The target is a high-mobility group non-histone chromatin protein from Schizosaccharomyces.

Target sequence: MPRAPKSSKKKDPNAPKRNMSAFMFFSIANREKVKTENPDASFGAIGSLLGKKWKELTGDKRAPYEERAREDKDRYERERSDYDNKIINDAKKNAEKEESEEKND

Starting nanobody (VHH), numbered sequentially along the chain: QVQLVESGGGLVQPGGSLRLSCAASRSIDSSYRVGWYRQAPGKERESVASHYSGGNTYYADSVKGRFTISRDNAKNTVYLQMNSLKPEDTAVYYCTTLDRTSIELSWGQGTQVTVSS

Predicted complex (target, then binder):
Amino acid sequence: MPRAPKSSKKKDPNAPKRNMSAFMFFSIANREKVKTENPDASFGAIGSLLGKKWKELTGDKRAPYEERAREDKDRYERERSDYDNKIINDAKKNAEKEESEEKND
Amino acid sequence: QVQLVESGGGLVQPGGSLRLSCAASRSIDSSYRVGWYRQAPGKERESVASHYSGGNTYYADSVKGRFTISRDNAKNTVYLQMNSLKPEDTAVYYCTTLDRTSIELSWGQGTQVTVSS
């Protein structure tokens, strides 16, 4: 497969968003509960508490978030493939238009 | 809450095949991610396969090419076709569904698969 650039000066707003990790899904689902349990904690402290709670979970308790993350990885890979194909197809259409216009004086 | 009931486990010789079925108590539509986990004695439960409609299917490396997950939404049933079975596949197999909104798994009671001569 062709190698995509690792970075560019400008992100394409149409490029798909990167997939989220299991911990990120856990954090989103549990942030408000942790905030309610720790009303005086700073934003950074809430993040640290979420990380601690994540590490303390058993495998069975992590499994829902791992499955959700697998789903999101599949979403990203599918969207990335569609995005790459659209770029290739748009380039082909433009080349065909230019070739046709050059032949019609 | 979705209730899940597995069936189709049993004793099989190495190299054999089994098809596990998992009946859901209510409609599971394409928005549910379905899956299979297994637990061998003394080991942690591990993901075997999972599938989201419109996405790629996940398989653990140890089962790729041998196991196939599928679903029949009209029958509210999830399947695991297991071919070329090895003694290492001996475990209790659990069916799962993921509610994507709440990020909660429902688990079946499990069905025993034993691969032994």
């Amino acid at each position: 497969m062709p190698r995509a650039p690792k970075s560019s000066k400008k992100k394409d707003p149409n490029a798909p968003k990167r997939n989220m990790s299991a911990f990120m899904f856990f954090s989103i689902a549990n942030r408000e509960k942790v905030k309610t349990e720790n009303p005086d904690a700073s934003f950074g402290a809430i993040g640290s508490l979420l990380g601690k709670k994540w590490k303390e979970l058993t495998g069975d308790k992590r499994a829902p978030y791992e499955e959700r993350a697998r789903e999101d990885k599949d979403r990203y890979e599918r969207e990335r493939s569609d995005y790459d194909n659209k770029i290739i197809n748009d380039a082909k259409k433009n080349a065909e238009k230019e070739e046709s216009e050059e032949k019609n004086d | 809450q979705v209730q899940l009931v597995e069936s189709g486990g049993g004793l099989v010789q190495p190299g054999g095949s089994l098809r596990l079925s998992c009946a859901a108590s209510r409609s599971i539509d394409s928005s549910y991610r379905v899956g299979w986990y297994r637990q061998a004695p003394g080991k942690e439960r591990e993901s075997v396969a999972s599938h989201y409609s419109g996405g790629n299917t996940y398989y653990a490396d140890s089962v790729k090419g041998r196991f196939t997950i599928s679903r029949d939404n009209a029958k509210n049933t999830v399947y695991l076709q297991m071919n070329s079975l090895k003694p290492e596949d001996t475990a209790v197999y659990y069916c799962t569904t993921l509610d994507r909104t709440s990020i909660e798994l429902s688990w079946g009671q499990g069905t025993q698969v034993t691969v032994s001569s």

Every structure and binding outcome here comes from computational prediction, with nothing measured.

## Candidate 1: R33Y

The starting nanobody is the reference, the design each candidate is built from and compared with. Its R33, in CDR1, forms salt bridges with target E67 and D74 and packs against R70 and E71. This candidate puts tyrosine there.

Predicted affinity is much lower, and the reference stays. No reliable pose emerges. Tyrosine offers bulk and a hydroxyl but no positive charge, so it is probably a poor partner for this acidic stretch of helix.

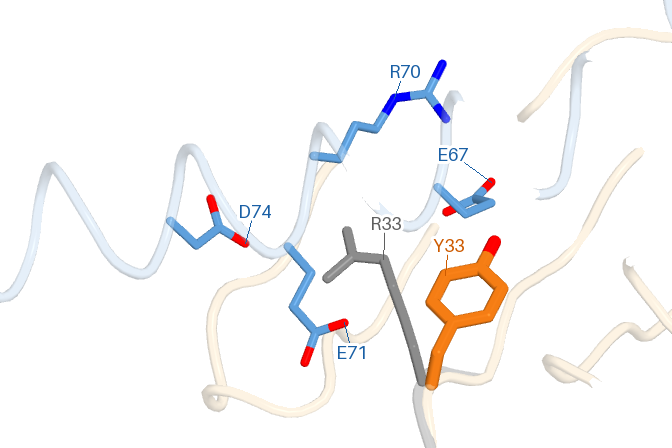
R33Y overlaid on the reference pose near target E67, R70, E71 and D74, with the old side chain gray, the new one orange and target residues blue. Each close-up shows one of several predicted models, with close polar atoms joined by dashes; the discussion ignores those that don't recur across predictions.

## Candidate 2: Y52R

Binder Y52, in CDR2, rests against target E71. The mutation replaces its ring with a long, positively charged side chain.

Predicted affinity is higher, and Y52R becomes part of the reference. R52 forms a salt bridge with E71, and binder R33 trades its packing on E71 for a salt bridge too. Framework E44 gains contacts with target T58 and the G59 backbone, while binder L98 loses touch with P64. Pairing the charge of E71 likely outweighs any repulsion between R52 and nearby target R78.

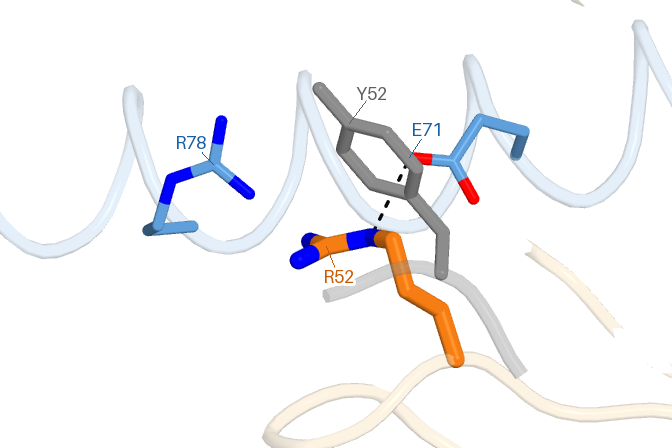
Y52R with target E71 and R78.

## Candidate 3: I103V and L105Y

Both mutations are in CDR3. Binder I103 packs against target F25, P64, Y65 and R68, while L105 lies on A63, P64 and E67.

The pair gives much lower predicted affinity and is dropped. The model finds no trustworthy pose. Valine may be too short, or the tyrosine hydroxyl may sit badly on a partly nonpolar patch, but the two effects cannot be separated.

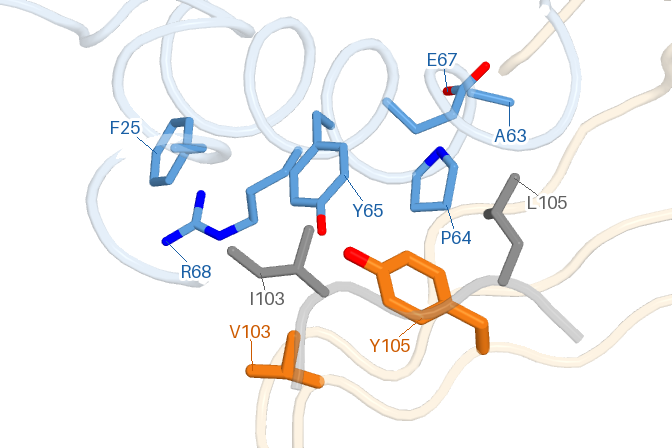
I103V and L105Y overlaid on the reference pose near target F25, A63, P64, Y65, E67 and R68.

## Candidate 4: Y58D and L105F

Binder Y58, in CDR2, packs against target R70 and becomes aspartate. L105, on target A63, P64 and E67, becomes phenylalanine.

Predicted affinity rises, so the reference now carries Y52R, Y58D and L105F. F105 covers the same residues as leucine, and D58 still touches R70, although it lies near the like-charged target D74. Framework Y37 gains a hydrogen bond to target E66. A broader nonpolar face at 105 could help, as could an acid beside R70, but neither mutation can take the credit alone.

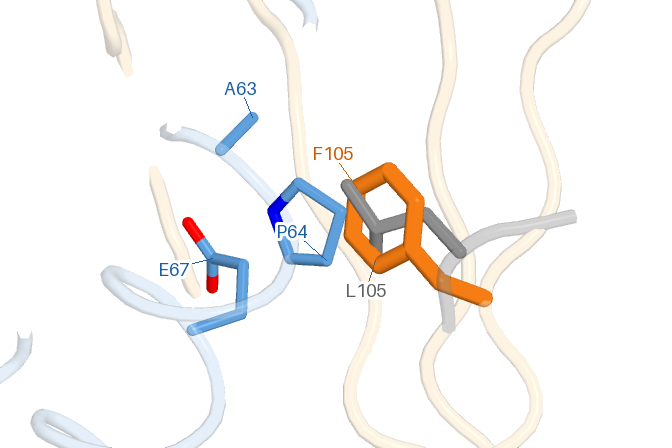
L105F with target A63, P64 and E67.

## Candidate 5: R52E

Binder R52 pairs with target E71 and sits close to R78. Glutamate reverses its charge.

Predicted affinity falls steeply, and R52 is kept. The pose shifts, E52 has no lasting contact, and binder N56 loses its hydrogen bond to target E77. An acid might in principle suit R78, but the result suggests that E71, which would repel it, matters more here.

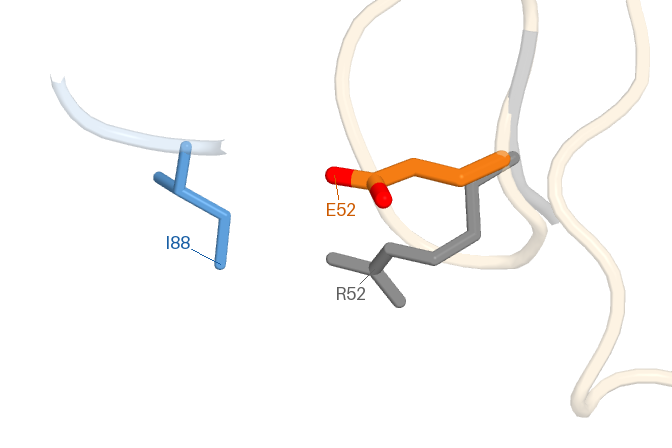
R52E with target I88, the reference overlaid on the candidate's pose.

## Candidate 6: R100K

In CDR3, binder R100 both packs against target E71 and forms a salt bridge with it. Lysine keeps the charge but has a smaller tip.

The result is much lower predicted affinity, and the reference stands. K100 preserves both interactions, yet the binder loses the R52 salt bridge to E71 and the hydrogen bonds from Y37 to E66 and N56 to E77. The local contacts do not explain this. Arginine's broad, flat end may help hold the binder in an orientation that supports the others.

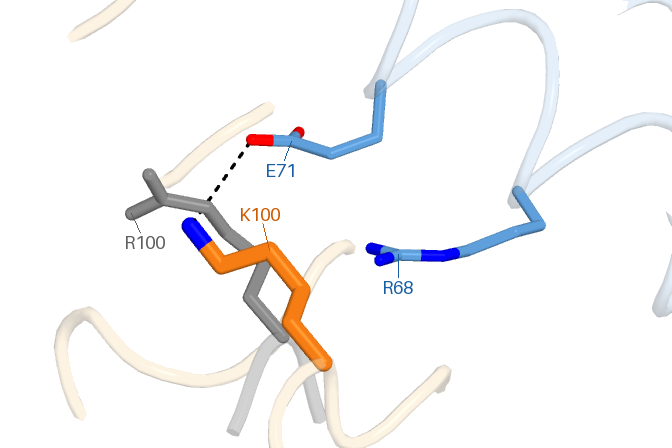
R100K with target R68 and E71.

## Candidate 7: F105V

Binder F105 lies across target A63, P64 and E67. Valine is also hydrophobic, but shorter and branched close to the backbone.

Predicted affinity drops sharply, so F105 stays. The nanobody adopts a different pose, with V105 against target I87, I88 and A91. Since both leucine and phenylalanine cover the original patch, valine probably lacks the reach to anchor there.

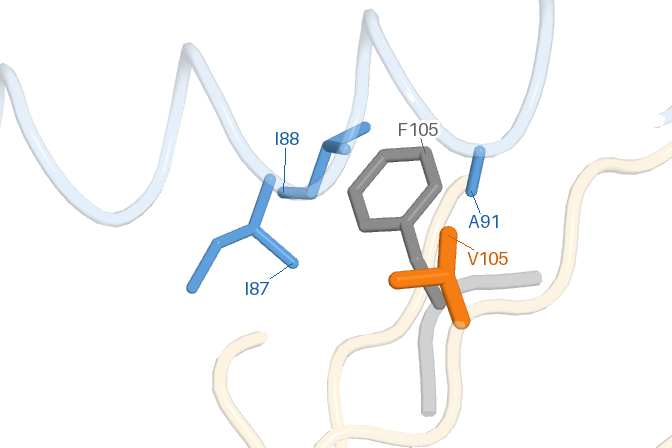
F105V with target I87, I88 and A91, the reference overlaid on the candidate's pose.

## Candidate 8: L98V

Binder L98, in CDR3, packs against target E67 and R68. The mutation shortens it by one carbon.

This candidate has far lower predicted affinity and is set aside. V98 only grazes E67, and new packing between binder R52 and target E71 does not compensate. Charged side chains have nonpolar stems, and leucine seems long enough to lie against them where valine falls short.

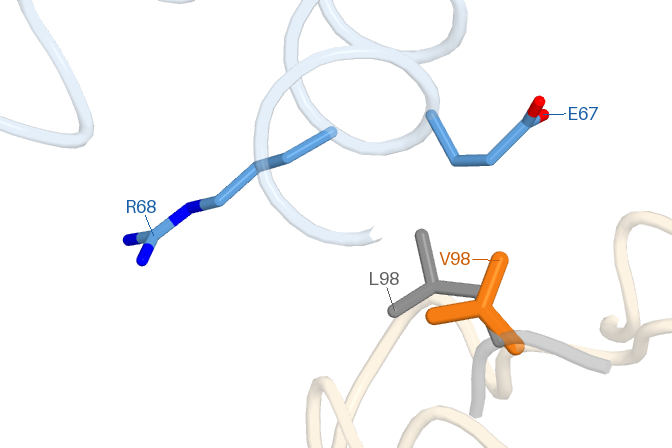
L98V with target E67 and R68.

## Candidate 9: R33F and F105L

Binder R33 now forms salt bridges with target E67, E71 and D74 and packs on R70 and E71. It becomes phenylalanine, while F105, on A63, P64 and E67, reverts to leucine.

Predicted affinity is much lower, and neither mutation is kept. No dependable pose is found. Leucine at 105 allowed a pose in earlier designs, whereas an aromatic at 33 already disrupted candidate 1. That makes R33F the likelier cause, though it is not tested alone.

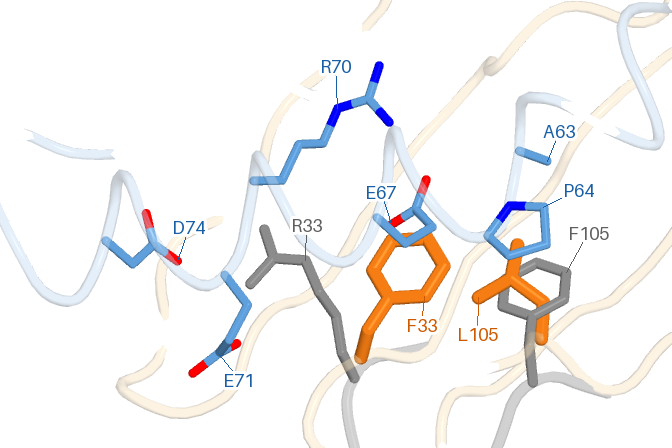
R33F and F105L overlaid on the reference pose near target A63, P64, E67, R70, E71 and D74.

## Candidate 10: N56H and I103D

Binder N56, in CDR2, hydrogen-bonds to target E77. I103 packs against target R68 in the current reference.

Together the mutations bring a large fall in predicted affinity, leaving the reference unchanged. The binder docks differently: H56 makes no consistent contact, and D103 forms a salt bridge with target R80, hydrogen-bonds to Y83 and touches I87. Aspartate does not pair with R68, which hints that this spot favors nonpolar packing. Losing the N56 bond may also contribute.

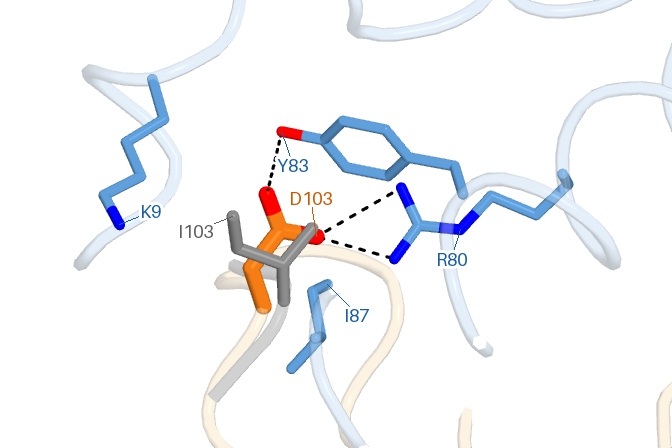
I103D with target K9, R80, Y83 and I87, the reference overlaid on the candidate's pose.

## Candidate 11: R33Q and F105L

Binder R33, the partner of target E67, E71 and D74, becomes neutral, polar glutamine. F105, on A63, P64 and E67, again becomes leucine.

Predicted affinity is lower, and the reference holds. Q33 touches and hydrogen-bonds to E67, and L105 keeps the same patch. Binder R52 moves from E71 to a salt bridge with D74 and packs on R70, while R100 comes near the like-charged R68. The hydrogen bonds from binder Y37 to E66 and S50 to E67 disappear.

Only position 33 differs from candidate 9, so the milder loss belongs to glutamine. Its hydrogen bonding probably replaces part of what arginine does.

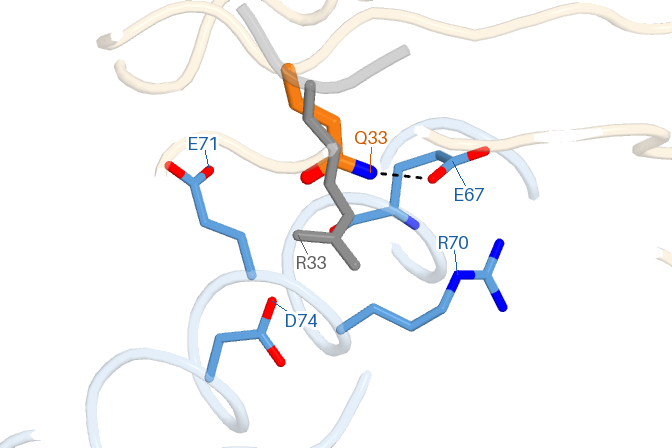
R33Q with target E67, R70, E71 and D74.

## Candidate 12: D58P

Binder D58 touches target R70 and lies near D74. Proline removes the charge and constrains the backbone.

Predicted affinity is essentially unchanged, and the reference keeps D58. P58 just brushes R70, while binder Y37 gains a hydrogen bond to it. The acid at 58 therefore looks dispensable, perhaps because attraction to R70 and repulsion from D74 roughly cancel.

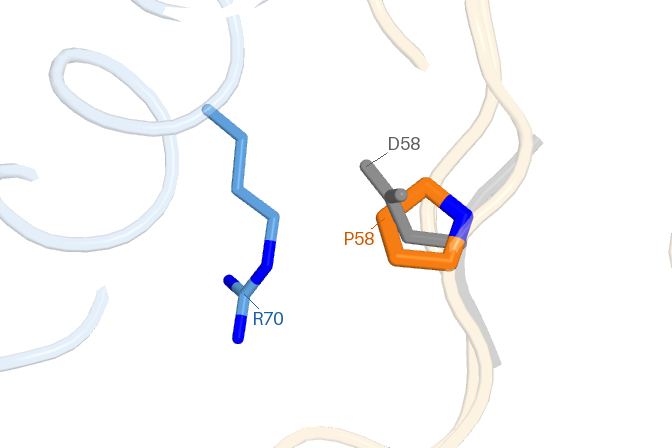
D58P with target R70.

## Candidate 13: R52Y and I103L

Binder R52, paired with target E71, returns to tyrosine. I103, against target R68, becomes its isomer leucine.

Much lower predicted affinity rules out this pair. L103 still packs on R68, but the pose shifts and Y52 only skims E71 and D74. The binder also loses the links from R33 to D74, Y37 to E66 and N56 to E77. Candidate 2 points to the missing arginine as a likely cause, although leucine may share the blame.

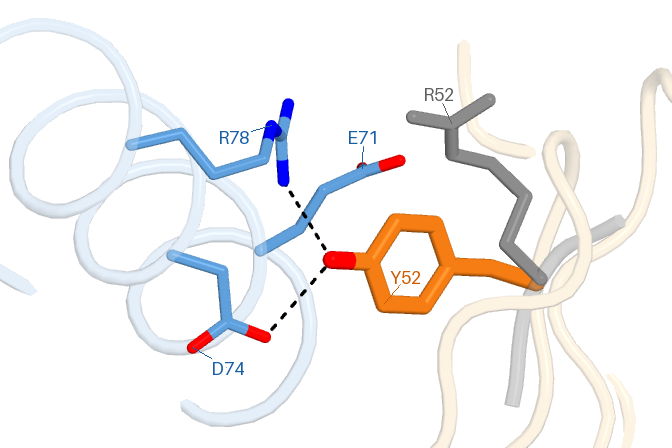
R52Y with target E71, D74 and R78, the reference overlaid on the candidate's pose.

## Candidate 14: R52N and L98D

Binder R52, which forms a salt bridge with target E71, becomes asparagine. L98, which lies on E67 and R68, becomes aspartate.

Predicted affinity is far lower, and both mutations are discarded. The model cannot place the binder with confidence. Either change could be responsible: asparagine is short and uncharged, while aspartate replaces nonpolar packing with a negative charge near E67.

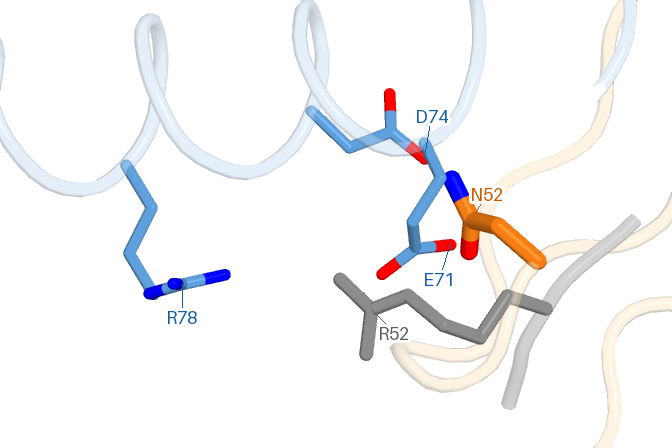
R52N overlaid on the reference pose near target E71, D74 and R78.

## Candidate 15: D58E and I103N

Binder D58, beside target R70 and D74, is lengthened to glutamate. I103, on target R68, becomes polar asparagine.

Predicted affinity declines heavily, so the reference stays. In a different pose, E58 has no stable partner, and N103 hydrogen-bonds to target R80 and packs against Y83 and I87. This resembles candidate 10, suggesting that a polar residue at 103 favors relocation. Neither candidate changes 103 alone, however.

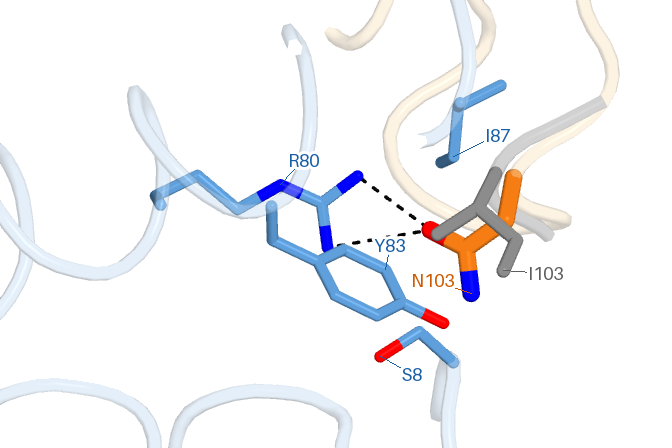
I103N with target S8, R80, Y83 and I87, the reference overlaid on the candidate's pose.

## Candidate 16: L98P

Binder L98, resting on target E67 and R68, becomes proline.

The substitution leaves predicted affinity much lower and is not carried forward. No convincing pose emerges. Proline lacks leucine's reach and removes a backbone NH, so it may both weaken packing and distort the base of CDR3.

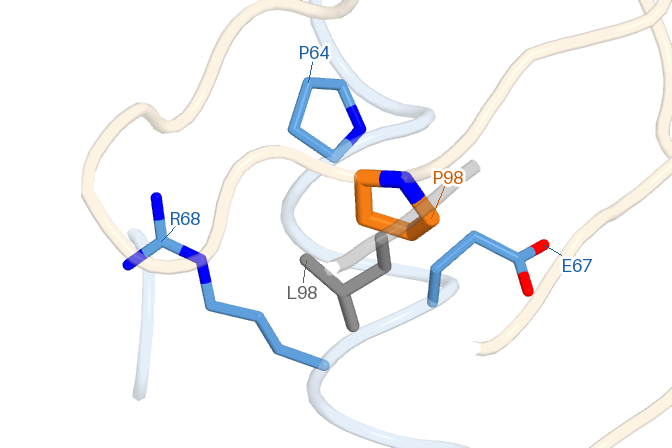
L98P overlaid on the reference pose near target P64, E67 and R68.

## Candidate 17: L98A

Alanine trims binder L98, the contact with target E67 and R68, down to a methyl group.

Predicted affinity is far below that of the reference, which keeps L98. Again there is no reliable pose. Alanine adds neither charge nor proline's backbone constraint, so together with the valine result it suggests that losing side-chain bulk is enough to undermine this interface.

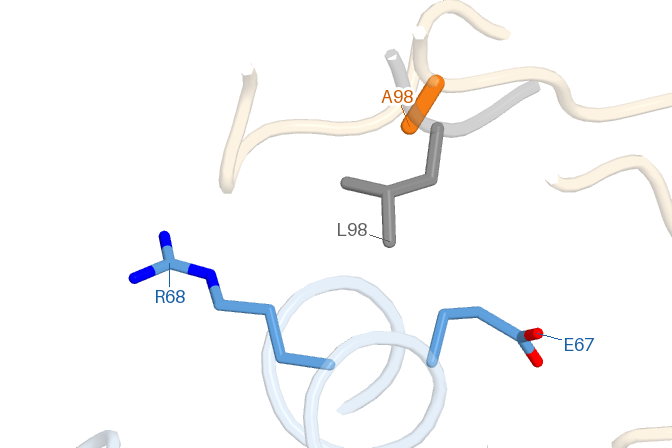
L98A overlaid on the reference pose near target E67 and R68.

## What the predictions favor

The best design is candidate 4, carrying Y52R, Y58D and L105F. Its predicted affinity is higher than that of the starting nanobody, and its interface is modelled with moderate confidence.

Final sequence: QVQLVESGGGLVQPGGSLRLSCAASRSIDSSYRVGWYRQAPGKERESVASHRSGGNTDYADSVKGRFTISRDNAKNTVYLQMNSLKPEDTAVYYCTTLDRTSIEFSWGQGTQVTVSS

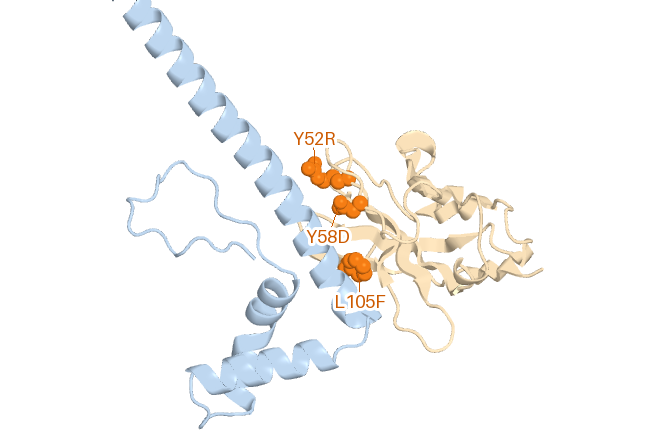
The final complex, with the target pale blue, the binder pale orange and the side chains that differ from the start as orange spheres.

The site is a mostly helical stretch from target T58 to R78. For its acidic center, E67, E71 and D74, the predictions favor arginine at binder positions 33, 52 and 100. Even lysine falls short at 100.

They also favor sizeable hydrophobic side chains alongside: leucine at binder 98 against target E67 and R68, isoleucine at 103 against R68, and phenylalanine at 105 over A63, P64 and E67. The evidence at 103, and for phenylalanine over leucine at 105, comes only from paired mutations.

Binder Y37, S50 and N56 add hydrogen bonds to target E66, E67 and E77, and W107 packs on D60 and A63, but none is tested alone. Binder position 58 is more forgiving, with aspartate and proline about equal.

The predictions argue against aromatics at binder 33, an acid at 52, anything shorter than leucine at 98 or 105 and, less certainly, polar residues at 103.